A protein surface made largely of loops poses an awkward chemical problem. Its exposed backbone and polar side chains are already well served by water, so a binder must replace the hydrogen bonds it displaces while covering whatever nonpolar surface is available. Here such a site belongs to a blue (type 1) copper domain-containing protein from Pleosporales, and its partner is a 63-residue minibinder with two helices. None of these binders has been made or assayed; all structures and outcomes are computed.

Target sequence: MRFSLFTAATAALAGSAAAVDHLVVVGNNSKLIFEPANITAAEGDTVTFKFWPKSHSVAQAAFAKPCEPMQDGFWSGFIPSEKGAAATTFMVNITNASQPLWFYCSRAEHCQDGMVGVINAPTSGQKTLAAFMKAAANATNNTSPVTTAGAGGMLMNGTTMNGTAGTGAASMMSASNYALGTVAIGMLASFML

Starting binder sequence: LAEEFRQFGRDFFAFQQSMNKRYRALKKKGDKAGLERLKAYDARRLAQFFARHAELERRARAQ

Here is the predicted structure of the unmutated complex.
């Protein structure tokens, strides 16, 4: 009875590891790829997409329909960068680690050129990243969502060249820093309603 | 200035959707020469959007 207390305390501390953020680099070195393209993330983790030149996106797809947006799927918007990484990033919260999240870049022919990925691919069966990429290569269409940029996730830090709330919010915050005063703050509040 | 950023974003989104439609059409036709010309046009238009965005950012910082 007295010797069991020491082992329980050690195990409890090991179980309190913090949530992990998984960085995905998008379009580095002018390559049409996500790095990594295959991510394993635990429930409570985040995945953050960081965008490199020239213009990229991340959109969620169903496995069976690569290069097409999934209904109610996540969507970063088109994130441009002329030089180096864009200031804007896109973050997705992982709320169910058992559910695969398939994604692609909806710019031009990038999806067909292999710019696809997966979070939490099934560990068995036919639904693999390789199969998704092969199906994407045969897609004639690369279709963007029409939803608000940042849907299903969060746009962070800076201005996007998308015409949605992320672009407007970032721009207004920048303008308020340069003395647009109460009007700029009021516009941000109205915009967020 | 905030509305100019929003309008820029709408213009950029419309451009990207238009380009995807044009890429799709040329690929369906098997028009390889047309695809190469479209890629060149795409690069020119992107450069114009980058210049416009850089000007908007410069003006925002100057305020």
């Amino acid at each position: 009875m007295r010797f069991s207390l020491f082992t329980a305390a050690t195990a409890a501390l090991a179980g309190s590891a913090a949530a992990v953020d998984h960085l995905v680099v998008v379009g580095n070195n002018s390559k049409l790829i996500f790095e990594p393209a295959n991510i394993t993330a635990a429930e409570g983790d985040t995945v953050t997409f960081k965008f490199w030149p020239k213009s990229h996106s991340v959109a969620q797809a169903a496995f069976a329909k690569p290069c097409e947006p999934m209904q109610d799927g996540f969507w970063s918007g088109f994130i441009p960068s002329e030089k180096g990484a864009a200031a804007t990033t896109f973050m997705v919260n992982i709320t169910n680690a058992s559910q695969p999240l398939w994604f692609y870049c909806s710019r031009a022919e990038h999806c067909q050129d292999g710019m696809v990925g997966v979070i939490n691919a099934p560990t068995s069966g036919q639904k693999t990243l390789a199969a998704f990429m092969k199906a994407a290569a045969n897609a004639t269409n690369n279709t963007s969502p029409v939803t608000t940029a940042g849907a299903g996730g969060m746009l962070m830090n800076g201005t996007t060249m998308n015409g949605t709330a992320g672009t407007g919010a970032a721009s207004m915050m920048s303008a308020s820093n340069y003395a647009l005063g109460t009007v700029a703050i009021g516009m941000l509040a109205s915009f967020m309603l | 200035l905030a509305e100019e950023f929003r309008q820029f974003g709408r213009d950029f989104f419309a451009f990207q959707q238009s380009m995807n439609k044009r890429y799709r059409a040329l690929k369906k036709k098997g028009d390889k020469a047309g695809l190469e010309r479209l890629k060149a046009y795409d690069a020119r238009r992107l450069a114009q959007f980058f210049a416009r965005h850089a000007e908007l950012e410069r003006r925002a910082r100057a305020q």

Each design is compared with the working design, the best so far. At first this is the starting binder, which has no reliably modelled position on the target. Residues belong to the binder unless identified as the target's.

## Design 1: positions 13 and 16

With Phe13→Val + Gln16→Glu, predicted affinity is far higher. The binder now takes a definite position. Glu16 forms a salt bridge with target Arg107, hydrogen-bonds to target Ser55 and lies against target Phe78 and Arg107, while Val13 meets target Phe191. A carboxylate suits a spot offering both a positive charge and a hydroxyl, although the two replacements cannot be credited separately here. Both are carried forward.

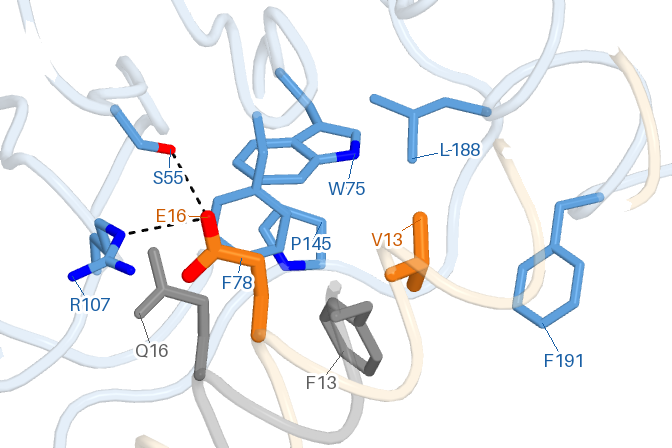
Gln16→Glu + Phe13→Val near target Ser55, Phe78, Arg107 and Phe191, with old side chains gray, new ones orange and target residues blue. In every panel, a dashed line is a polar contact in that particular model; some don't hold up in repeat predictions, and the text doesn't count them.

## Design 2: positions 12 and 57

Phe12→Met + Glu57→Asp gives much lower predicted affinity. Methionine touches target Phe78 and Pro80, as the phenylalanine does, and Asp57 gains a hydrogen bond to target Asn177 where Glu57 has no lasting partner. The binder sits differently, however. A flexible chain may be a poor substitute for a flat ring, but either replacement could be responsible.

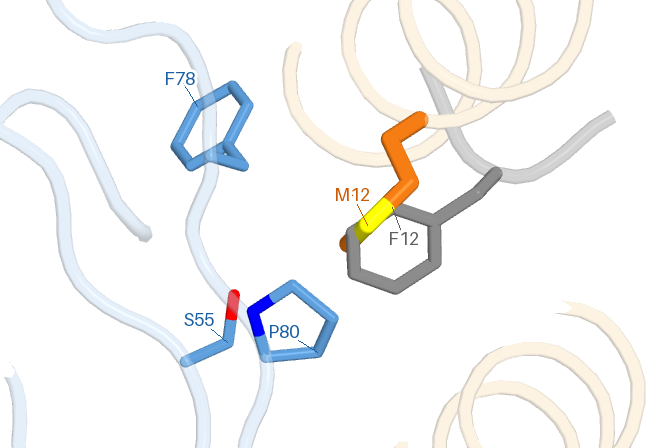
Phe12→Met beside target Ser55, Phe78 and Pro80.

## Design 3: positions 42 and 53

For Asp42→Arg + His53→Phe, predicted affinity is far lower, and the binder cannot be placed reliably. In the working design, Asp42 pairs with target Arg107 and His53 rests on target Val183. Arginine at 42 would turn an attraction into a repulsion, a plausible cause, though the change at 53 may contribute.

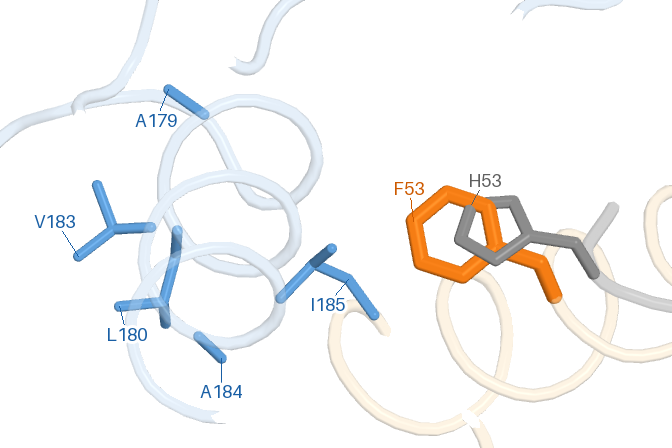
His53→Phe near target Leu180, Val183 and Ile185.

## Design 4: position 16

Glu16→Trp alone makes predicted affinity much lower, leaving no dependable model of the complex. Tryptophan could in principle lie against target Phe78, but it cannot reproduce the salt bridge to target Arg107, and its bulk may crowd target Ser55. This position appears to need charge and fit more than extra nonpolar area.

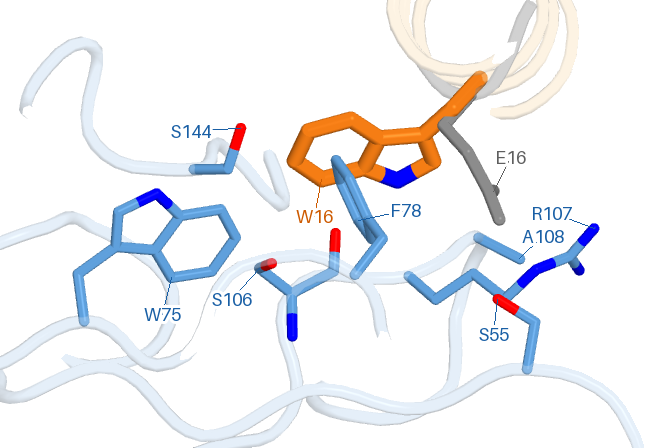
Glu16→Trp laid onto the working design's pose, near target Ser55, Phe78 and Arg107.

## Design 5: positions 7 and 20

After Gln7→Phe + Asn20→Phe, predicted affinity is far lower and no clear binding arrangement emerges. Gln7 has no regular partner, whereas Asn20 hydrogen-bonds to the backbone of target Ser106, Ala108 and Asn142. A small amide can both donate and accept such bonds and a phenyl ring does neither, so position 20 is the likelier source of the loss.

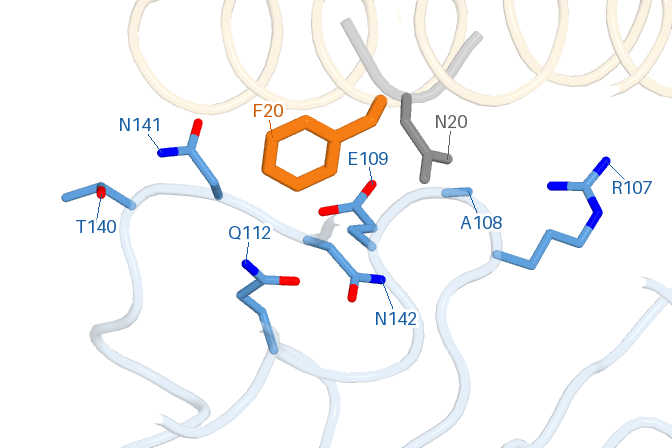
Asn20→Phe among target Arg107, Ala108 and Asn142.

## Design 6: positions 13 and 46

Val13→Ile + Leu46→Glu leads to much lower predicted affinity, with the binder's placement uncertain. Beforehand, Val13 touches target Phe191 and Leu46 only grazes target Lys54, Ser55 and Arg107. These modest contacts do not explain so large an effect. One possibility is that a charge at 46 disturbs packing between the binder's helices.

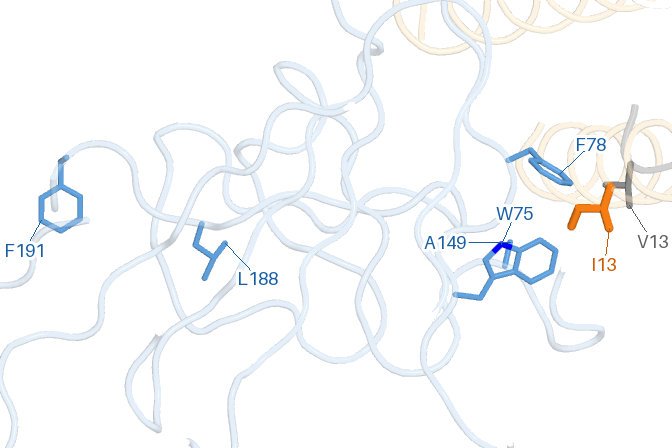
Val13→Ile near target Trp75, Phe78 and Phe191.

## Design 7: positions 10 and 27

Arg10→Phe + Lys27→Arg yields far higher predicted affinity. Arg27 keeps the lysine's salt bridge to target Glu109, and adds packing against target Gln112 and hydrogen bonds to the backbone of target Ala137 and Ala139. Its broad guanidinium group can address several acceptors at once, which probably suits this polar patch.

The binder also shifts, and Phe10 has no persistent contact where Arg10 brushes target Phe191. The contacts point to position 27 without isolating it. Both replacements join the working design.

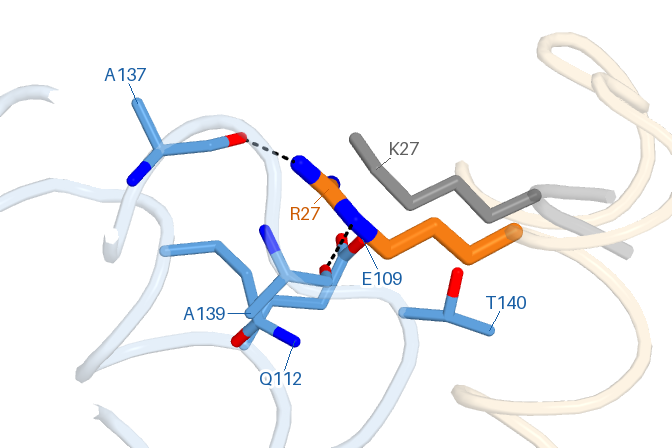
Lys27→Arg with target Glu109, Gln112, Ala137 and Ala139.

## Design 8: positions 23 and 27

With Tyr23→Met + Arg27→Tyr, predicted affinity is much lower and the complex is no longer well defined. Tyr23 normally covers target Ala108 and Glu109, next to the salt bridge and backbone bonds of Arg27. Methionine lacks the flat ring and tyrosine lacks the positive charge, so both may weaken the modelled hold around target Glu109.

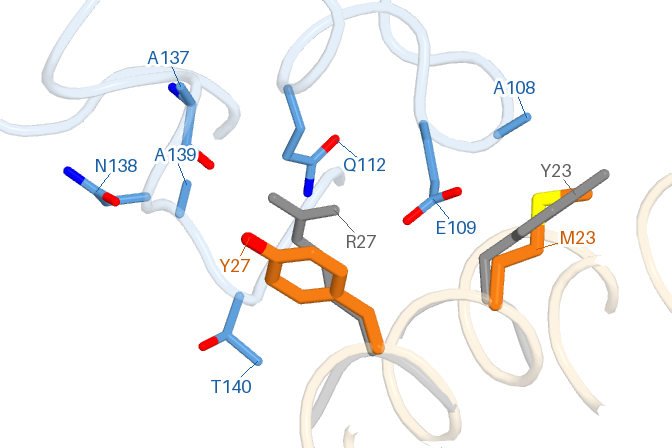
Tyr23→Met + Arg27→Tyr laid onto the working design's pose, near target Ala108, Glu109 and Gln112.

## Design 9: positions 9 and 13

Gly9→Asn + Val13→Lys lowers predicted affinity. Neither original residue has a steady partner in the current working design. Asn9 just reaches target Asn177, Lys13 finds no lasting contact, and the binder moves, losing the bond from Asn20 to the backbone of target Asn142. Placing a charge near nonpolar surface may be costly, but the contacts leave the cause open.

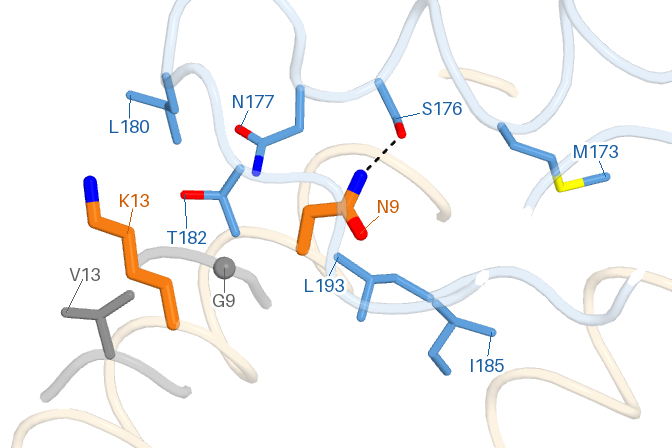
Gly9→Asn + Val13→Lys near target Asn177, Leu180 and Ile185.

## Design 10: positions 24 and 27

For Arg24→Lys + Arg27→Glu, predicted affinity is far lower, with no trustworthy placement. Arg24 lies against target Thr140 and Asn141, and lysine at least preserves its charge. Glutamate at 27 instead brings a negative charge toward target Glu109 and cannot donate hydrogen bonds to backbone carbonyls, making it the stronger suspect.

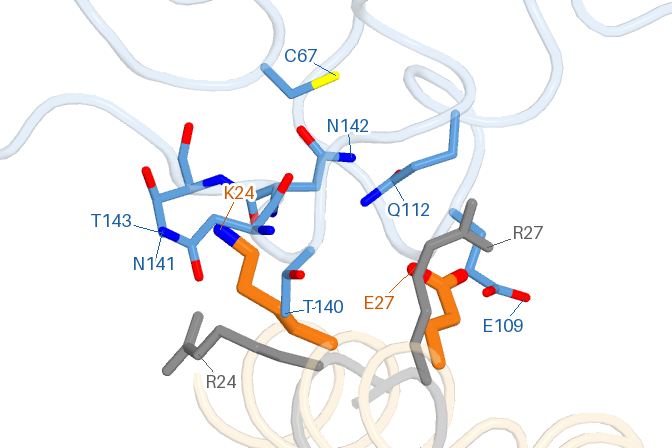
Arg24→Lys + Arg27→Glu laid onto the working design's pose, near target Glu109, Thr140 and Asn141.

## Design 11: positions 9 and 24

Gly9→Ala + Arg24→Lys leaves predicted affinity about the same. Ala9, like glycine, makes no steady contact. Lys24 gives up target Thr140 but packs against and hydrogen-bonds to target Asn141, while a shift costs Arg27 its bond to target Ala139. Lysine thus seems tolerable at 24, which supports blaming the charge reversal in design 10. Neither replacement is kept.

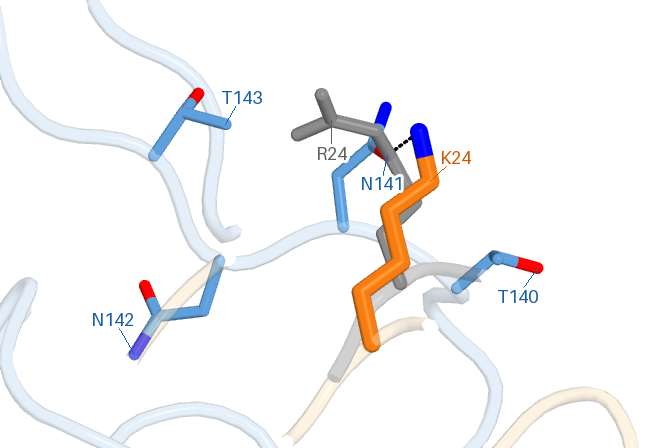
Arg24→Lys beside target Thr140 and Asn141.

## Design 12: position 13

Val13→Phe restores the starting residue, and predicted affinity is essentially unchanged. The ring reaches target Phe78, which valine does not, and Gln17 gains a hydrogen bond to target Ser144. As the binder moves, however, Asn20 loses target Asn142 and Arg24 loses target Thr140, so gains and losses may cancel. Val13 stays, but the result suggests that Glu16 matters more in design 1.

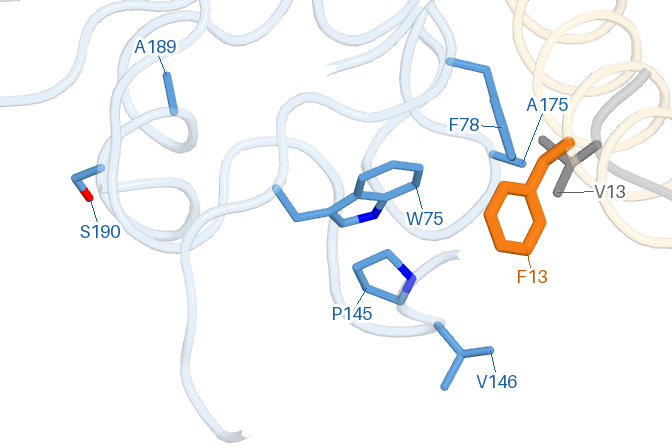
Val13→Phe near target Trp75, Phe78 and Pro145.

## Design 13: positions 27 and 53

Under Arg27→Lys + His53→Tyr, predicted affinity is lower. Lys27 retains the salt bridge to target Glu109 and touches target Thr140, but lacks arginine's contacts with target Gln112, Ala137 and Ala139. The binder shifts, parting Asn20 from target Asn142 and Arg24 from target Thr140. Since neither residue at 53 engages the target consistently, the likely lesson is that position 27 benefits from more than charge alone.

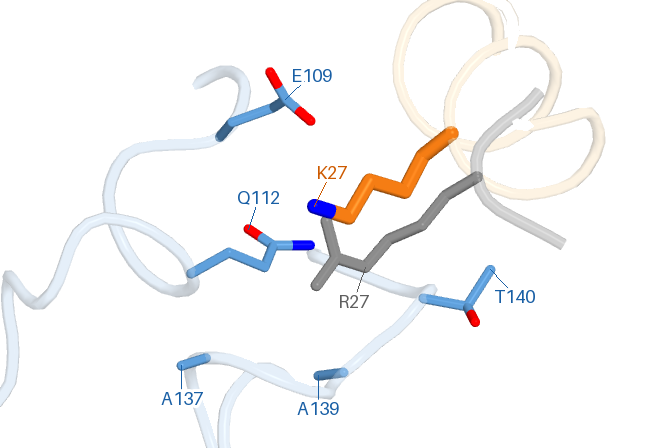
Arg27→Lys with target Glu109, Gln112, Ala139 and Thr140.

## Design 14: position 17

Gln17→Leu gives higher predicted affinity. The glutamine has no stable partner, whereas leucine settles against target Phe78. The accompanying shift breaks the contacts of Asn20 with target Asn142 and of Arg24 with target Thr140, but shielding an aromatic ring from water with a nonpolar side chain apparently outweighs this. Leu17 enters the working design.

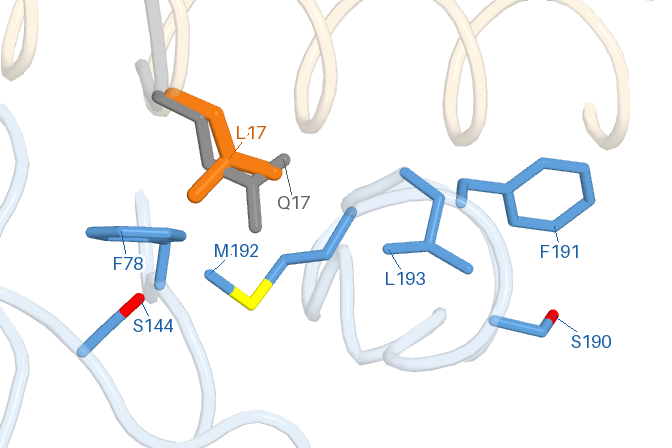
Gln17→Leu near target Phe78, Ser144 and Met192.

## Design 15: positions 23 and 27

Tyr23→Lys + Arg27→Asn makes predicted affinity far lower, and the binder has no convincing position. Lysine removes the ring that covers target Ala108 and Glu109. Asparagine is neutral and probably too short to span target Glu109, Ala137 and Ala139 as arginine does. As in design 8, the two effects cannot be separated.

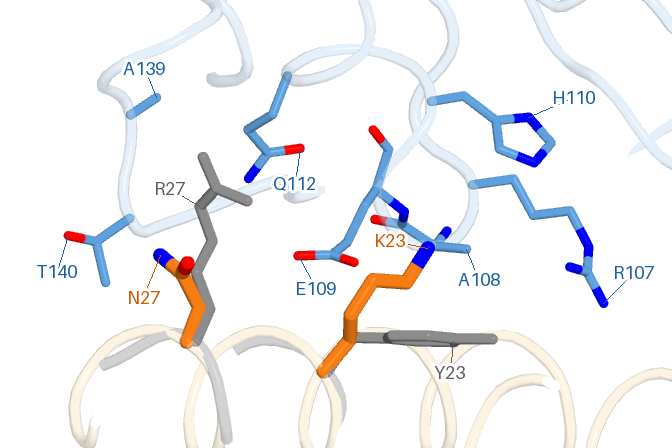
Tyr23→Lys + Arg27→Asn laid onto the working design's pose, near target Ala108, Glu109 and Ala139.

## Design 16: positions 10 and 35

With Phe10→Arg + Leu35→Phe, predicted affinity is lower. The faint contact of Phe10 with target Leu188 disappears, while Phe35 rests on target Glu109 as leucine does. In the shifted complex, Asn20 regains target Asn142 and Arg27 adds packing against target Glu109, but Lys28 leaves target Thr140. This exchange offers no clear explanation, though the larger ring at 35 may fit less well.

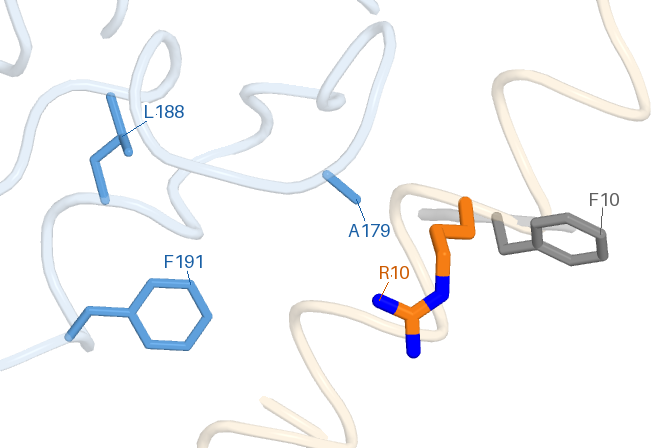
Phe10→Arg near target Ala179, Leu188 and Phe191.

## Design 17: positions 8 and 10

Phe8→Leu + Phe10→Arg produces no appreciable change in predicted affinity. Leu8 meets target Phe191 where Phe8 has no steady contact, and position 10 again loses target Leu188. With the binder repositioned, Asn20 trades its bond to target Ala108 for bonds to target Asn142 and Ser144. Arg27 loses target Ala137 but packs against target Glu109, which Leu35 releases.

Unless Leu8 compensates, position 10 matters little, pointing to Phe35 for the loss in design 16 and Arg27 for the gain in design 7. The working design is retained.

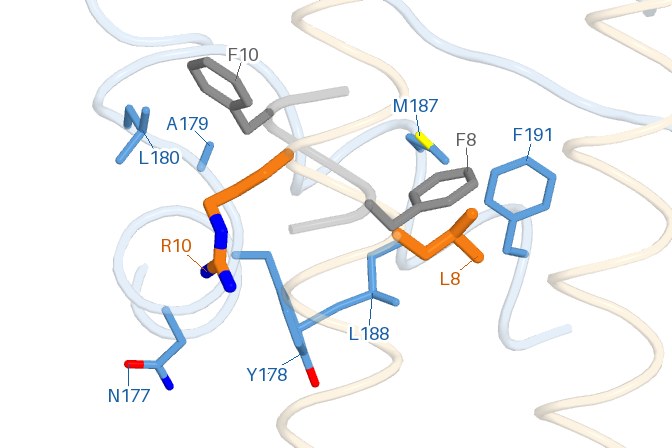
Phe8→Leu + Phe10→Arg near target Leu180, Leu188 and Phe191.

## What the predictions favor

Design 14 is the best overall, with far higher predicted affinity than the start. It carries Arg10→Phe + Phe13→Val + Gln16→Glu + Gln17→Leu + Lys27→Arg.

Final binder sequence: LAEEFRQFGFDFVAFELSMNKRYRALRKKGDKAGLERLKAYDARRLAQFFARHAELERRARAQ

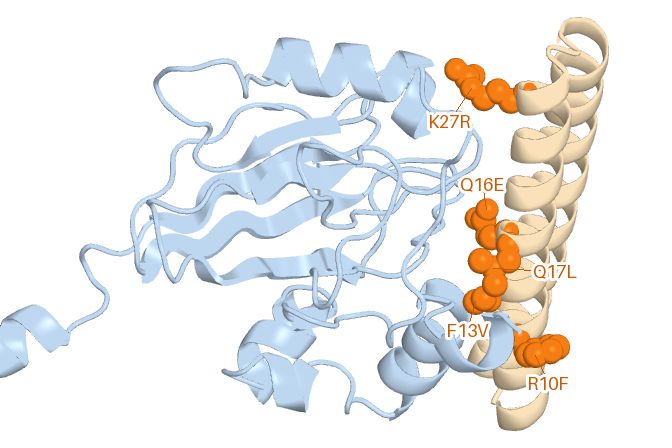
The whole final complex, with the target pale blue, the binder pale orange and side chains that differ from the start as orange spheres.

The predictions favor a binder that answers the site's opposite charges: Glu16 and Asp42 facing target Arg107, and Arg27 facing target Glu109. They also favor side chains that hydrogen-bond to exposed target backbone, as arginine does at 27 and a small amide does at 20. Around these, the preferred packing comes from Leu17 on target Phe78, Phe12 on target Pro80, and Tyr23 and Leu35 by target Glu109. Phe50 covers target Lys54 and Pro80 through Glu82, although no design varies it.

Positions 10, 13 and 24 appear to allow some variation. The predictions disfavor charge reversal at 27 or 42, bulky rings at 16, 20 or 35, loss of the rings at 12 or 23, and an acid at 46. Of these warnings, only the one for position 16 rests on a single replacement; the others are inferred from pairs.